# Mutating a nanobody against a plant kinase domain

The nanobody covers a largely helical surface of a protein kinase domain-containing protein from Pentapetalae, where hydrophobic side chains lie beside charged and polar ones.

Target: MDTYSFGVVLIELVTGKEAVYKQDGEEVLLAEAVFSAMEGGNVEAKLGCLIEPNLQAKNKMEFALCIIKLSLACLLQEPESRPSMAEVVSSLLKIQLDVQRSEPFFWNGFV

Starting nanobody: QVQLQESGGGLVQPGGSLRLSCAASGRTFSDYNMSWFRQAPGKEREFVATARWSDGRTFYADSVQGRFTVSRDNAKNTVYLQMNSLKPEDTAVYYCAIGPFGGRRFLLDYWGQGTQVTVSS

Predicted starting complex, target first:
């Protein structure tokens, strides 16, 4: 699986939407919608419309945002701008460590 | 508590040079991308340069390519921006930024307070 394909999987998982979906009778490119939300104003409100509702609980929203950033980095138009697999793995480990600090009981059983 | 402190800004004549530094503290950033952004009055903050941690590659905005050089010293937890052949349009507040990825403003997790660079005759 290449980096771009990994990004597509992540963005579909976090949003619960397909890469191309319909809203108000029009086709929407998921990656473009999420890029626009992250680069424009009202980021919180726009992401509230895009992120899977079960991930919007207070203790999960920070995790969802981290995964969105990873997915969008993988979906950058220019292939040279995309992260290497070393950077992807490093980012996943950093996200995992942040989750462990937020929910130490949940993760302490596996260390 | 992560802190990023830029230094090295100032007033310089067109054609001159400046070297900006950004010292990070509070954690090690050897596995993070270190970037520079700038914001001119009345404009949005724009990308300038990134030093990628994973392979050491550097990336530049077209407007500074060939004139600016980004580098990093992981032992000092510091990123640098050597700015040569400065033009009045380089006048801006320069921000150091650190995140797991570079290139886009929203991908950076930590930001410095900024240092003013003014290029005028």
């Amino acid at each position: 699986m290449d980096t771009y394909s990994f990004g597509v999987v992540l963005i579909e998982l976090v949003t619960g939407k397909e890469a191309v979906y319909k809203q108000d009778g029009e086709e929407v490119l998921l990656a473009e919608a999420v890029f626009s939300a992250m680069e424009g104003g009202n980021v919180e409100a726009k992401l509230g419309c895009l992120i899977e509702p079960n991930l919007q609980a207070k203790n999960k929203m920070e995790f969802a945002l981290c995964i969105i950033k990873l997915s969008l980095a993988c979906l950058l138009q220019e292939p040279e701008s995309r992260p290497s697999m070393a950077e992807v793995v490093s980012s996943l480990l950093k996200i995992q460590l942040d989750v462990q600090r937020s929910e130490p009981f949940f993760w302490n059983g596996f260390v | 508590q992560v802190q990023l402190q830029e230094s090295g800004g100032g007033l310089v004549q067109p054609g001159g040079s400046l070297r900006l530094s950004c010292a990070a503290s509070g954690r090690t950033f050897s596995d993070y991308n270190m970037s520079w952004f700038r914001q001119a009055p009345g404009k949005e903050r724009e990308f300038v340069a990134t030093a990628r941690w994973s392979d050491g590659r550097t990336f530049y905005a077209d407007s500074v390519q060939g004139r600016f050089t980004v580098s990093r010293d992981n032992a000092k937890n510091t990123v640098y921006l050597q700015m040569n052949s400065l033009k009045p349009e380089d006048t801006a507040v320069y921000y150091c930024a650190i995140g797991p990825f570079g290139g886009r403003r929203f991908l950076l997790d930590y930001w410095g307070q900024g240092t003013q660079v003014t290029v005028s005759s």

All structures and effects on binding here are computed, not measured. Numbering is sequential along each chain, and all mutations are in the binder. Each design is built from and compared with the parent sequence, the best so far.

## Asn33Tyr and Leu107Phe

Problem: What do Asn33Tyr in CDR1 and Leu107Phe in CDR3 do together?

Solution: The calculation favors the pair, which becomes the parent sequence. Tyr33 keeps the hydrogen bond to target Glu87. The larger Phe107 retains target Lys69 and Ala73 and adds Leu72 and Leu76, plausibly covering more hydrophobic surface. The pose also shifts, and neither mutation can be credited alone.

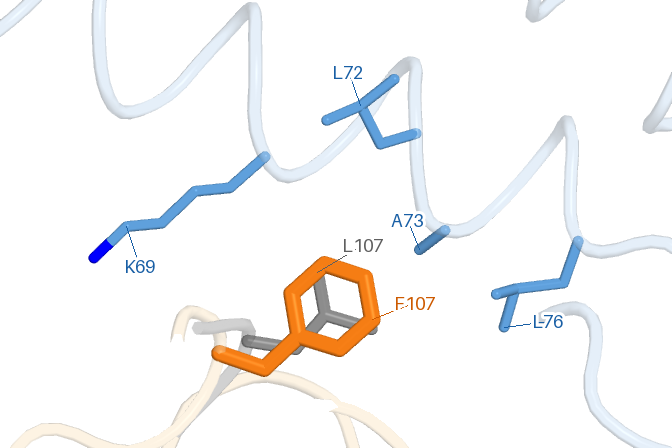
Leu107Phe by target Lys69, Leu72, Ala73 and Leu76, with old side chains gray, new ones orange and target residues blue. Throughout, dashed lines are the polar contacts of just the one model drawn; some don't hold up in repeat predictions, and the text doesn't count them.

## Phe106Trp

Problem: Does Phe106Trp suit CDR3?

Solution: It is strongly disfavored. Tryptophan keeps target Phe35 and Met38 but loses Glu39, Leu72 and a backbone hydrogen bond to Lys69. The bigger ring seems to fit poorly in this parent sequence.

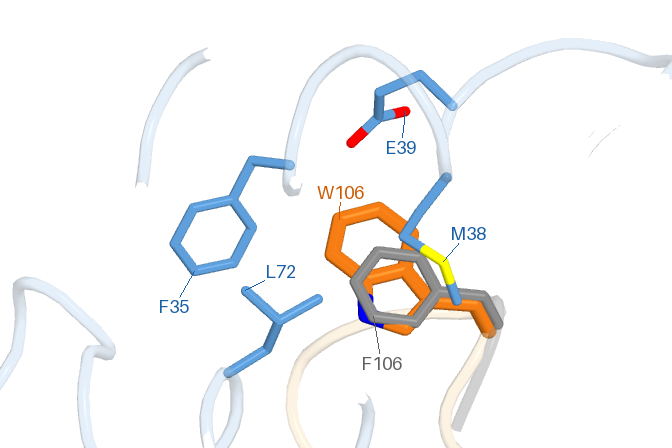
Phe106Trp by target Phe35, Met38, Glu39 and Leu72.

## Arg52Met

Problem: How does Arg52Met in CDR2 fare?

Solution: The calculation strongly disfavors it, and the binder cannot be placed reliably. Neutral methionine cannot reproduce arginine's salt bridge to target Glu87, which this pose may need.

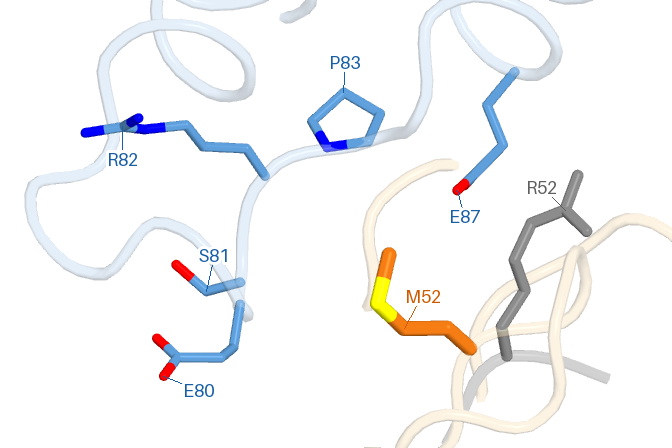
Arg52Met overlaid on the parent pose, near target Glu80, Arg82 and Glu87.

## Arg105Tyr

Problem: What follows from Arg105Tyr in CDR3?

Solution: This design is heavily disfavored, with an uncertain pose. Arg105 only grazes target Glu39, so the contacts do not explain the drop.

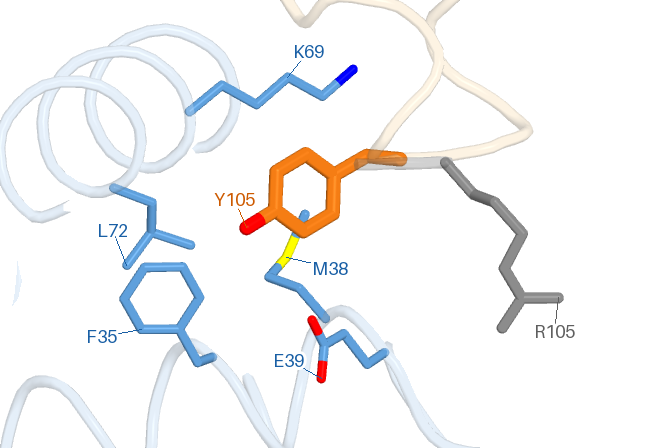
Arg105Tyr overlaid on the parent pose, near target Met38 and Glu39.

## Asp31Arg, Tyr33Thr, Arg104Phe and Phe107Asn

Problem: How do Asp31Arg and Tyr33Thr in CDR1 combine with Arg104Phe and Phe107Asn in CDR3?

Solution: They are strongly disfavored, leaving no dependable pose. The parent's salt bridges from Asp31 to target Lys94 and from Arg104 to target Glu39 become impossible, and polar asparagine replaces a ring lying against leucines. Any of these could contribute.

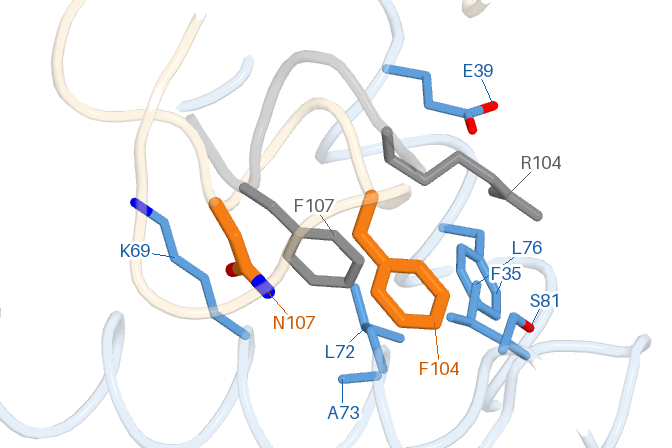
Phe107Asn and Arg104Phe overlaid on the parent pose, near target Glu39, Leu72 and Leu76.

## Arg52Met and Phe106Trp

Problem: What happens when Arg52Met joins Phe106Trp?

Solution: The pair is disfavored, though less than either alone, which the contacts do not explain. Met52 merely brushes target Glu87, and Trp106 loses target Leu72 and the backbone bond to Lys69.

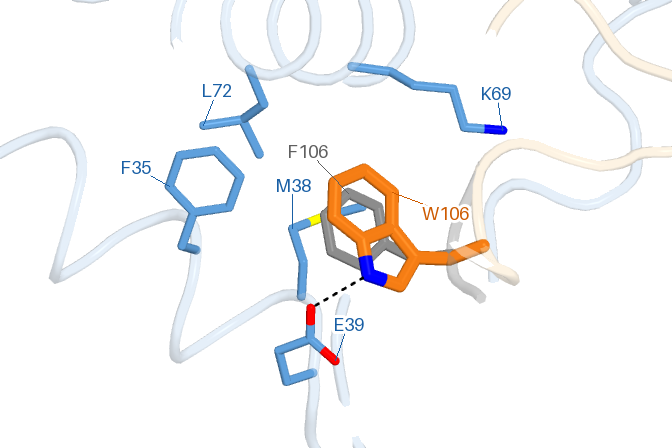
Phe106Trp by target Phe35, Met38, Glu39, Lys69 and Leu72.

## Asp31Asn, Arg104Leu, Arg105Glu and Phe107Leu

Problem: What comes of Asp31Asn with Arg104Leu, Arg105Glu and Phe107Leu?

Solution: The calculation disfavors them by a wide margin and settles on no pose. The charges pairing with target Lys94 and Glu39 disappear, while Glu105 may repel that glutamate. The separate effects are unknown.

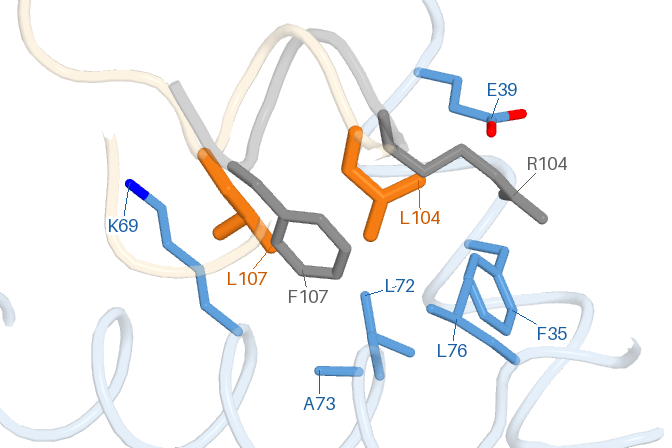
Phe107Leu and Arg104Leu overlaid on the parent pose, near target Glu39, Leu72 and Leu76.

## Asp31Asn, Phe101Leu, Arg104Thr and Asp109Tyr

Problem: How does Asp31Asn fare with Phe101Leu, Arg104Thr and Asp109Tyr in CDR3?

Solution: The set is strongly disfavored, and its placement is unresolved. It removes the charged partners of target Lys94, Glu39 and Lys69 and shrinks the side chain against target Leu70, Ala73 and Pro83, so no single cause stands out.

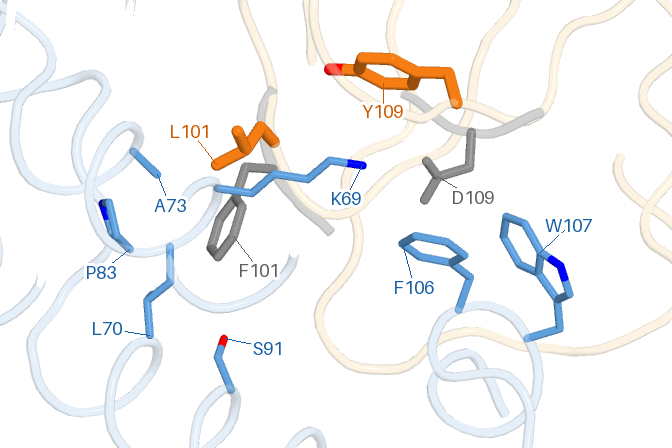
Phe101Leu and Asp109Tyr overlaid on the parent pose, near target Lys69, Leu70, Pro83 and Trp107.

## Tyr33Ile

Problem: Can CDR1 accommodate Tyr33Ile?

Solution: Isoleucine is heavily disfavored, with no reliable pose. Unlike tyrosine or the original asparagine, its side chain cannot hydrogen-bond to target Glu87, a likely reason.

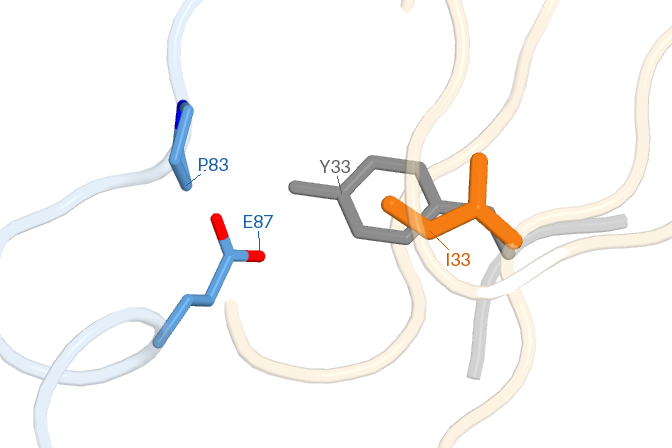
Tyr33Ile by target Pro83 and Glu87.

## Arg104Phe

Problem: What does Arg104Phe do alone?

Solution: The calculation strongly disfavors it and leaves the pose in doubt. Arginine lies against target Phe35 and Leu76 while pairing with Glu39. A ring offers hydrophobic surface but no charge, which may matter in this parent sequence.

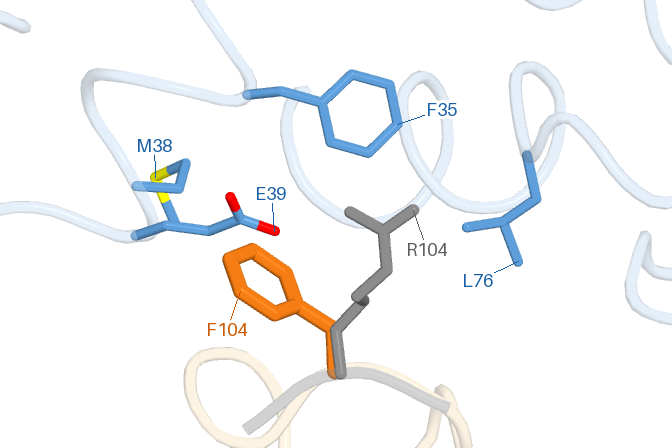
Arg104Phe overlaid on the parent pose, near target Phe35, Glu39 and Leu76.

## Trp53Tyr, Phe59Val, Arg105Tyr and Phe106Trp

Problem: How do Trp53Tyr and Phe59Val in CDR2 combine with Arg105Tyr and Phe106Trp?

Solution: This design is favored and becomes the parent sequence. Where Trp53 has no stable contact, Tyr53 rests against target Glu87 and Ser90 and hydrogen-bonds to both. Trp106 holds target Phe35, Met38 and Leu72 and hydrogen-bonds to Glu39 and Lys69. Val59 and Tyr105 make only glancing contact.

The pose shifts, and binder Arg52 and Arg57 lose their salt bridges to target Glu87. This new setting may explain why two mutations disfavored alone are now tolerated.

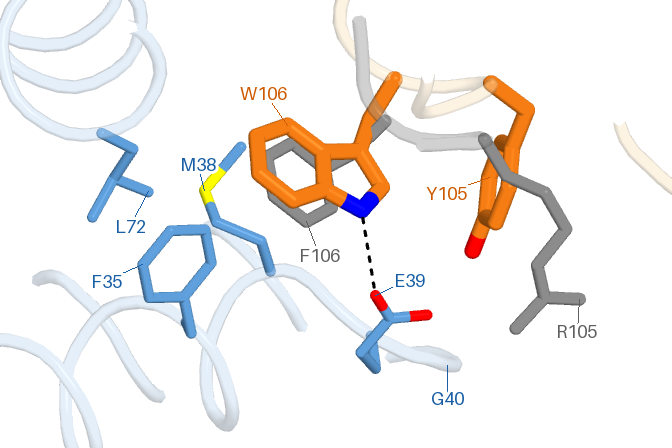
Phe106Trp and Arg105Tyr by target Phe35, Met38, Glu39, Gly40 and Leu72.

## Tyr53Trp

Problem: What does the reversion Tyr53Trp do?

Solution: The calculation disfavors it. Tryptophan still touches target Glu87 and Ser90 but loses hydrogen bonds to Ser90 and the Glu87 backbone, suggesting that tyrosine suits this polar spot better.

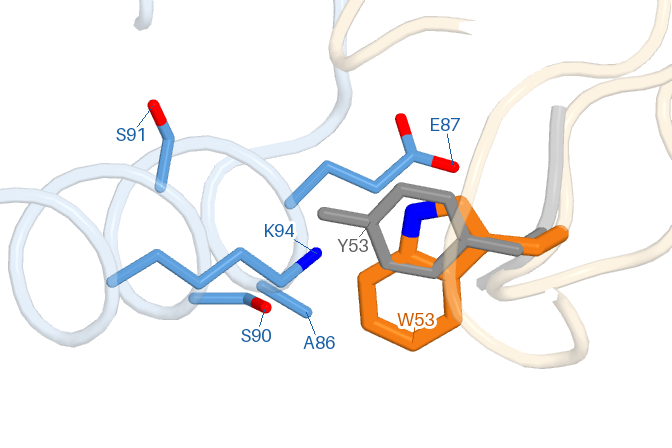
Tyr53Trp by target Glu87 and Ser90.

## Phe101Gly

Problem: How does CDR3 respond to Phe101Gly?

Solution: Glycine is strongly disfavored, and no credible pose emerges. The parent's ring nestles among target Lys69, Leu70, Ala73, Pro83 and Ser91. Removing it probably leaves a gap and loosens the loop.

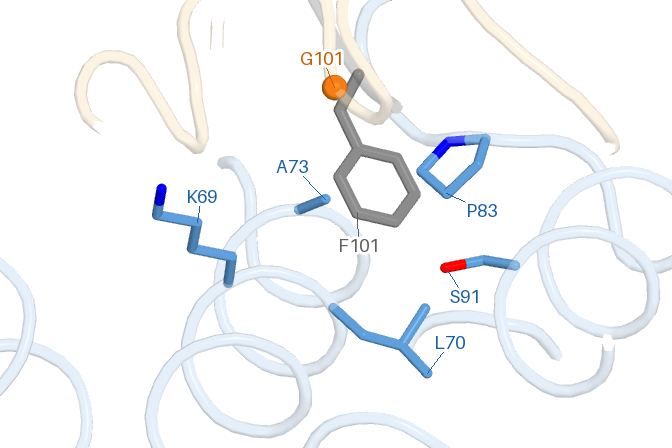
Phe101Gly overlaid on the parent pose, near target Leu70, Ala73, Pro83 and Ser91.

## Tyr32Pro, Arg57Val, Val59Tyr and Phe101Ile

Problem: What results from Tyr32Pro, Arg57Val, Val59Tyr and Phe101Ile, spanning all the CDRs?

Solution: They are heavily disfavored, with uncertain placement. The mutations replace side chains touching target Lys94, Glu80 and the Leu70 pocket, and proline may distort CDR1. Their contributions cannot be separated.

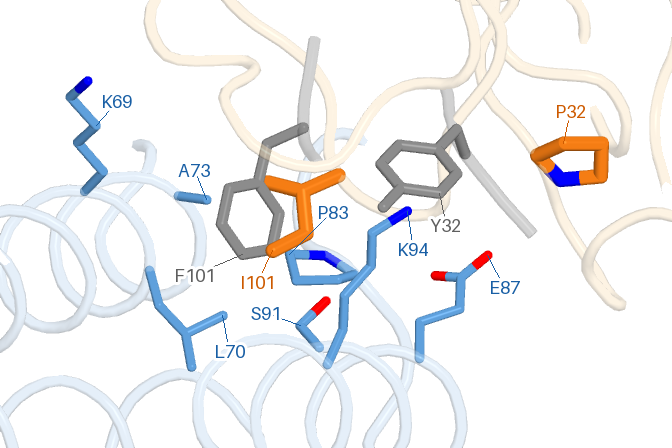
Phe101Ile and Tyr32Pro by target Leu70, Ala73, Pro83 and Lys94.

## Tyr33Thr and Trp106Phe

Problem: What if Tyr33Thr accompanies the reversion Trp106Phe?

Solution: The calculation strongly disfavors the pair and yields no trustworthy pose. Threonine may be too short to reach target Glu87, and phenylalanine lacks the ring NH that can bond to target Glu39. Either could matter.

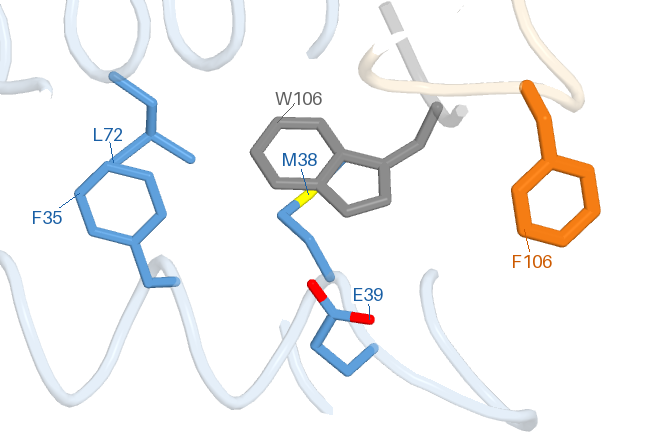
Trp106Phe overlaid on the parent pose, near target Phe35, Met38, Glu39 and Leu72.

## Arg52Met with Tyr53 present

Problem: How does Arg52Met fare in the current parent sequence?

Solution: Here it is favored and carried forward. Met52 settles against target Ser81, giving up arginine's hydrogen bond to the Arg82 backbone. Binder Arg57 now bonds to the backbones of target Glu80 and Arg82, and binder Tyr33 reaches target Pro83. Arg52 may be dispensable because this parent already lacks its salt bridge to target Glu87.

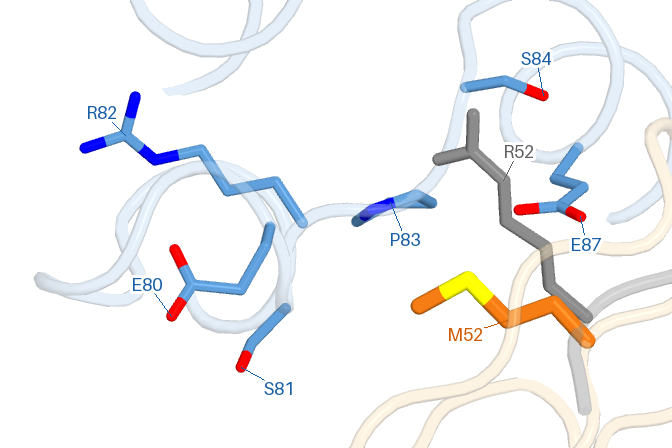
Arg52Met by target Glu80, Ser81, Arg82, Ser84 and Glu87.

## The resulting nanobody

The best design carries Asn33Tyr, Arg52Met, Trp53Tyr, Phe59Val, Arg105Tyr, Phe106Trp and Leu107Phe. The calculation strongly favors it over the start and models its interface confidently.

Final nanobody: QVQLQESGGGLVQPGGSLRLSCAASGRTFSDYYMSWFRQAPGKEREFVATAMYSDGRTVYADSVQGRFTVSRDNAKNTVYLQMNSLKPEDTAVYYCAIGPFGGRYWFLDYWGQGTQVTVSS

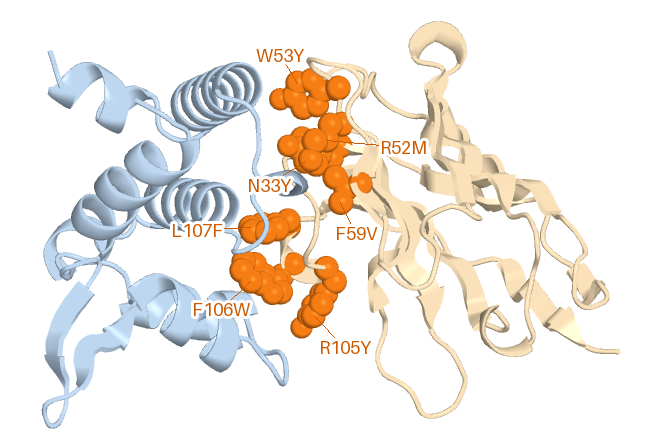
The final complex, with the target pale blue, the binder pale orange and side chains differing from the start as orange spheres.

## What this target wants

The predictions favor aromatic CDR3 side chains on the hydrophobic surface: Phe101 against target Leu70, Ala73 and Pro83, Trp106 against target Phe35, Met38, Val43 and Leu72, and Phe107 against target Leu72 and Leu76.

Around target Glu87 and Ser90, they favor hydrogen-bonding side chains, especially binder Tyr33 and Tyr53, supported by Ser54 and Arg57. Binder Asp31 pairs with target Lys94, though it is never tested alone. Binder Arg104 is worth keeping, even though its final contact is only with target Leu76.

The predictions argue against isoleucine at binder position 33, glycine at 101, phenylalanine at 104 and a return to tryptophan at 53. Met52, Tyr105 and Trp106 depend on context: each is disfavored alone in an earlier parent sequence, yet all belong to the most favored design.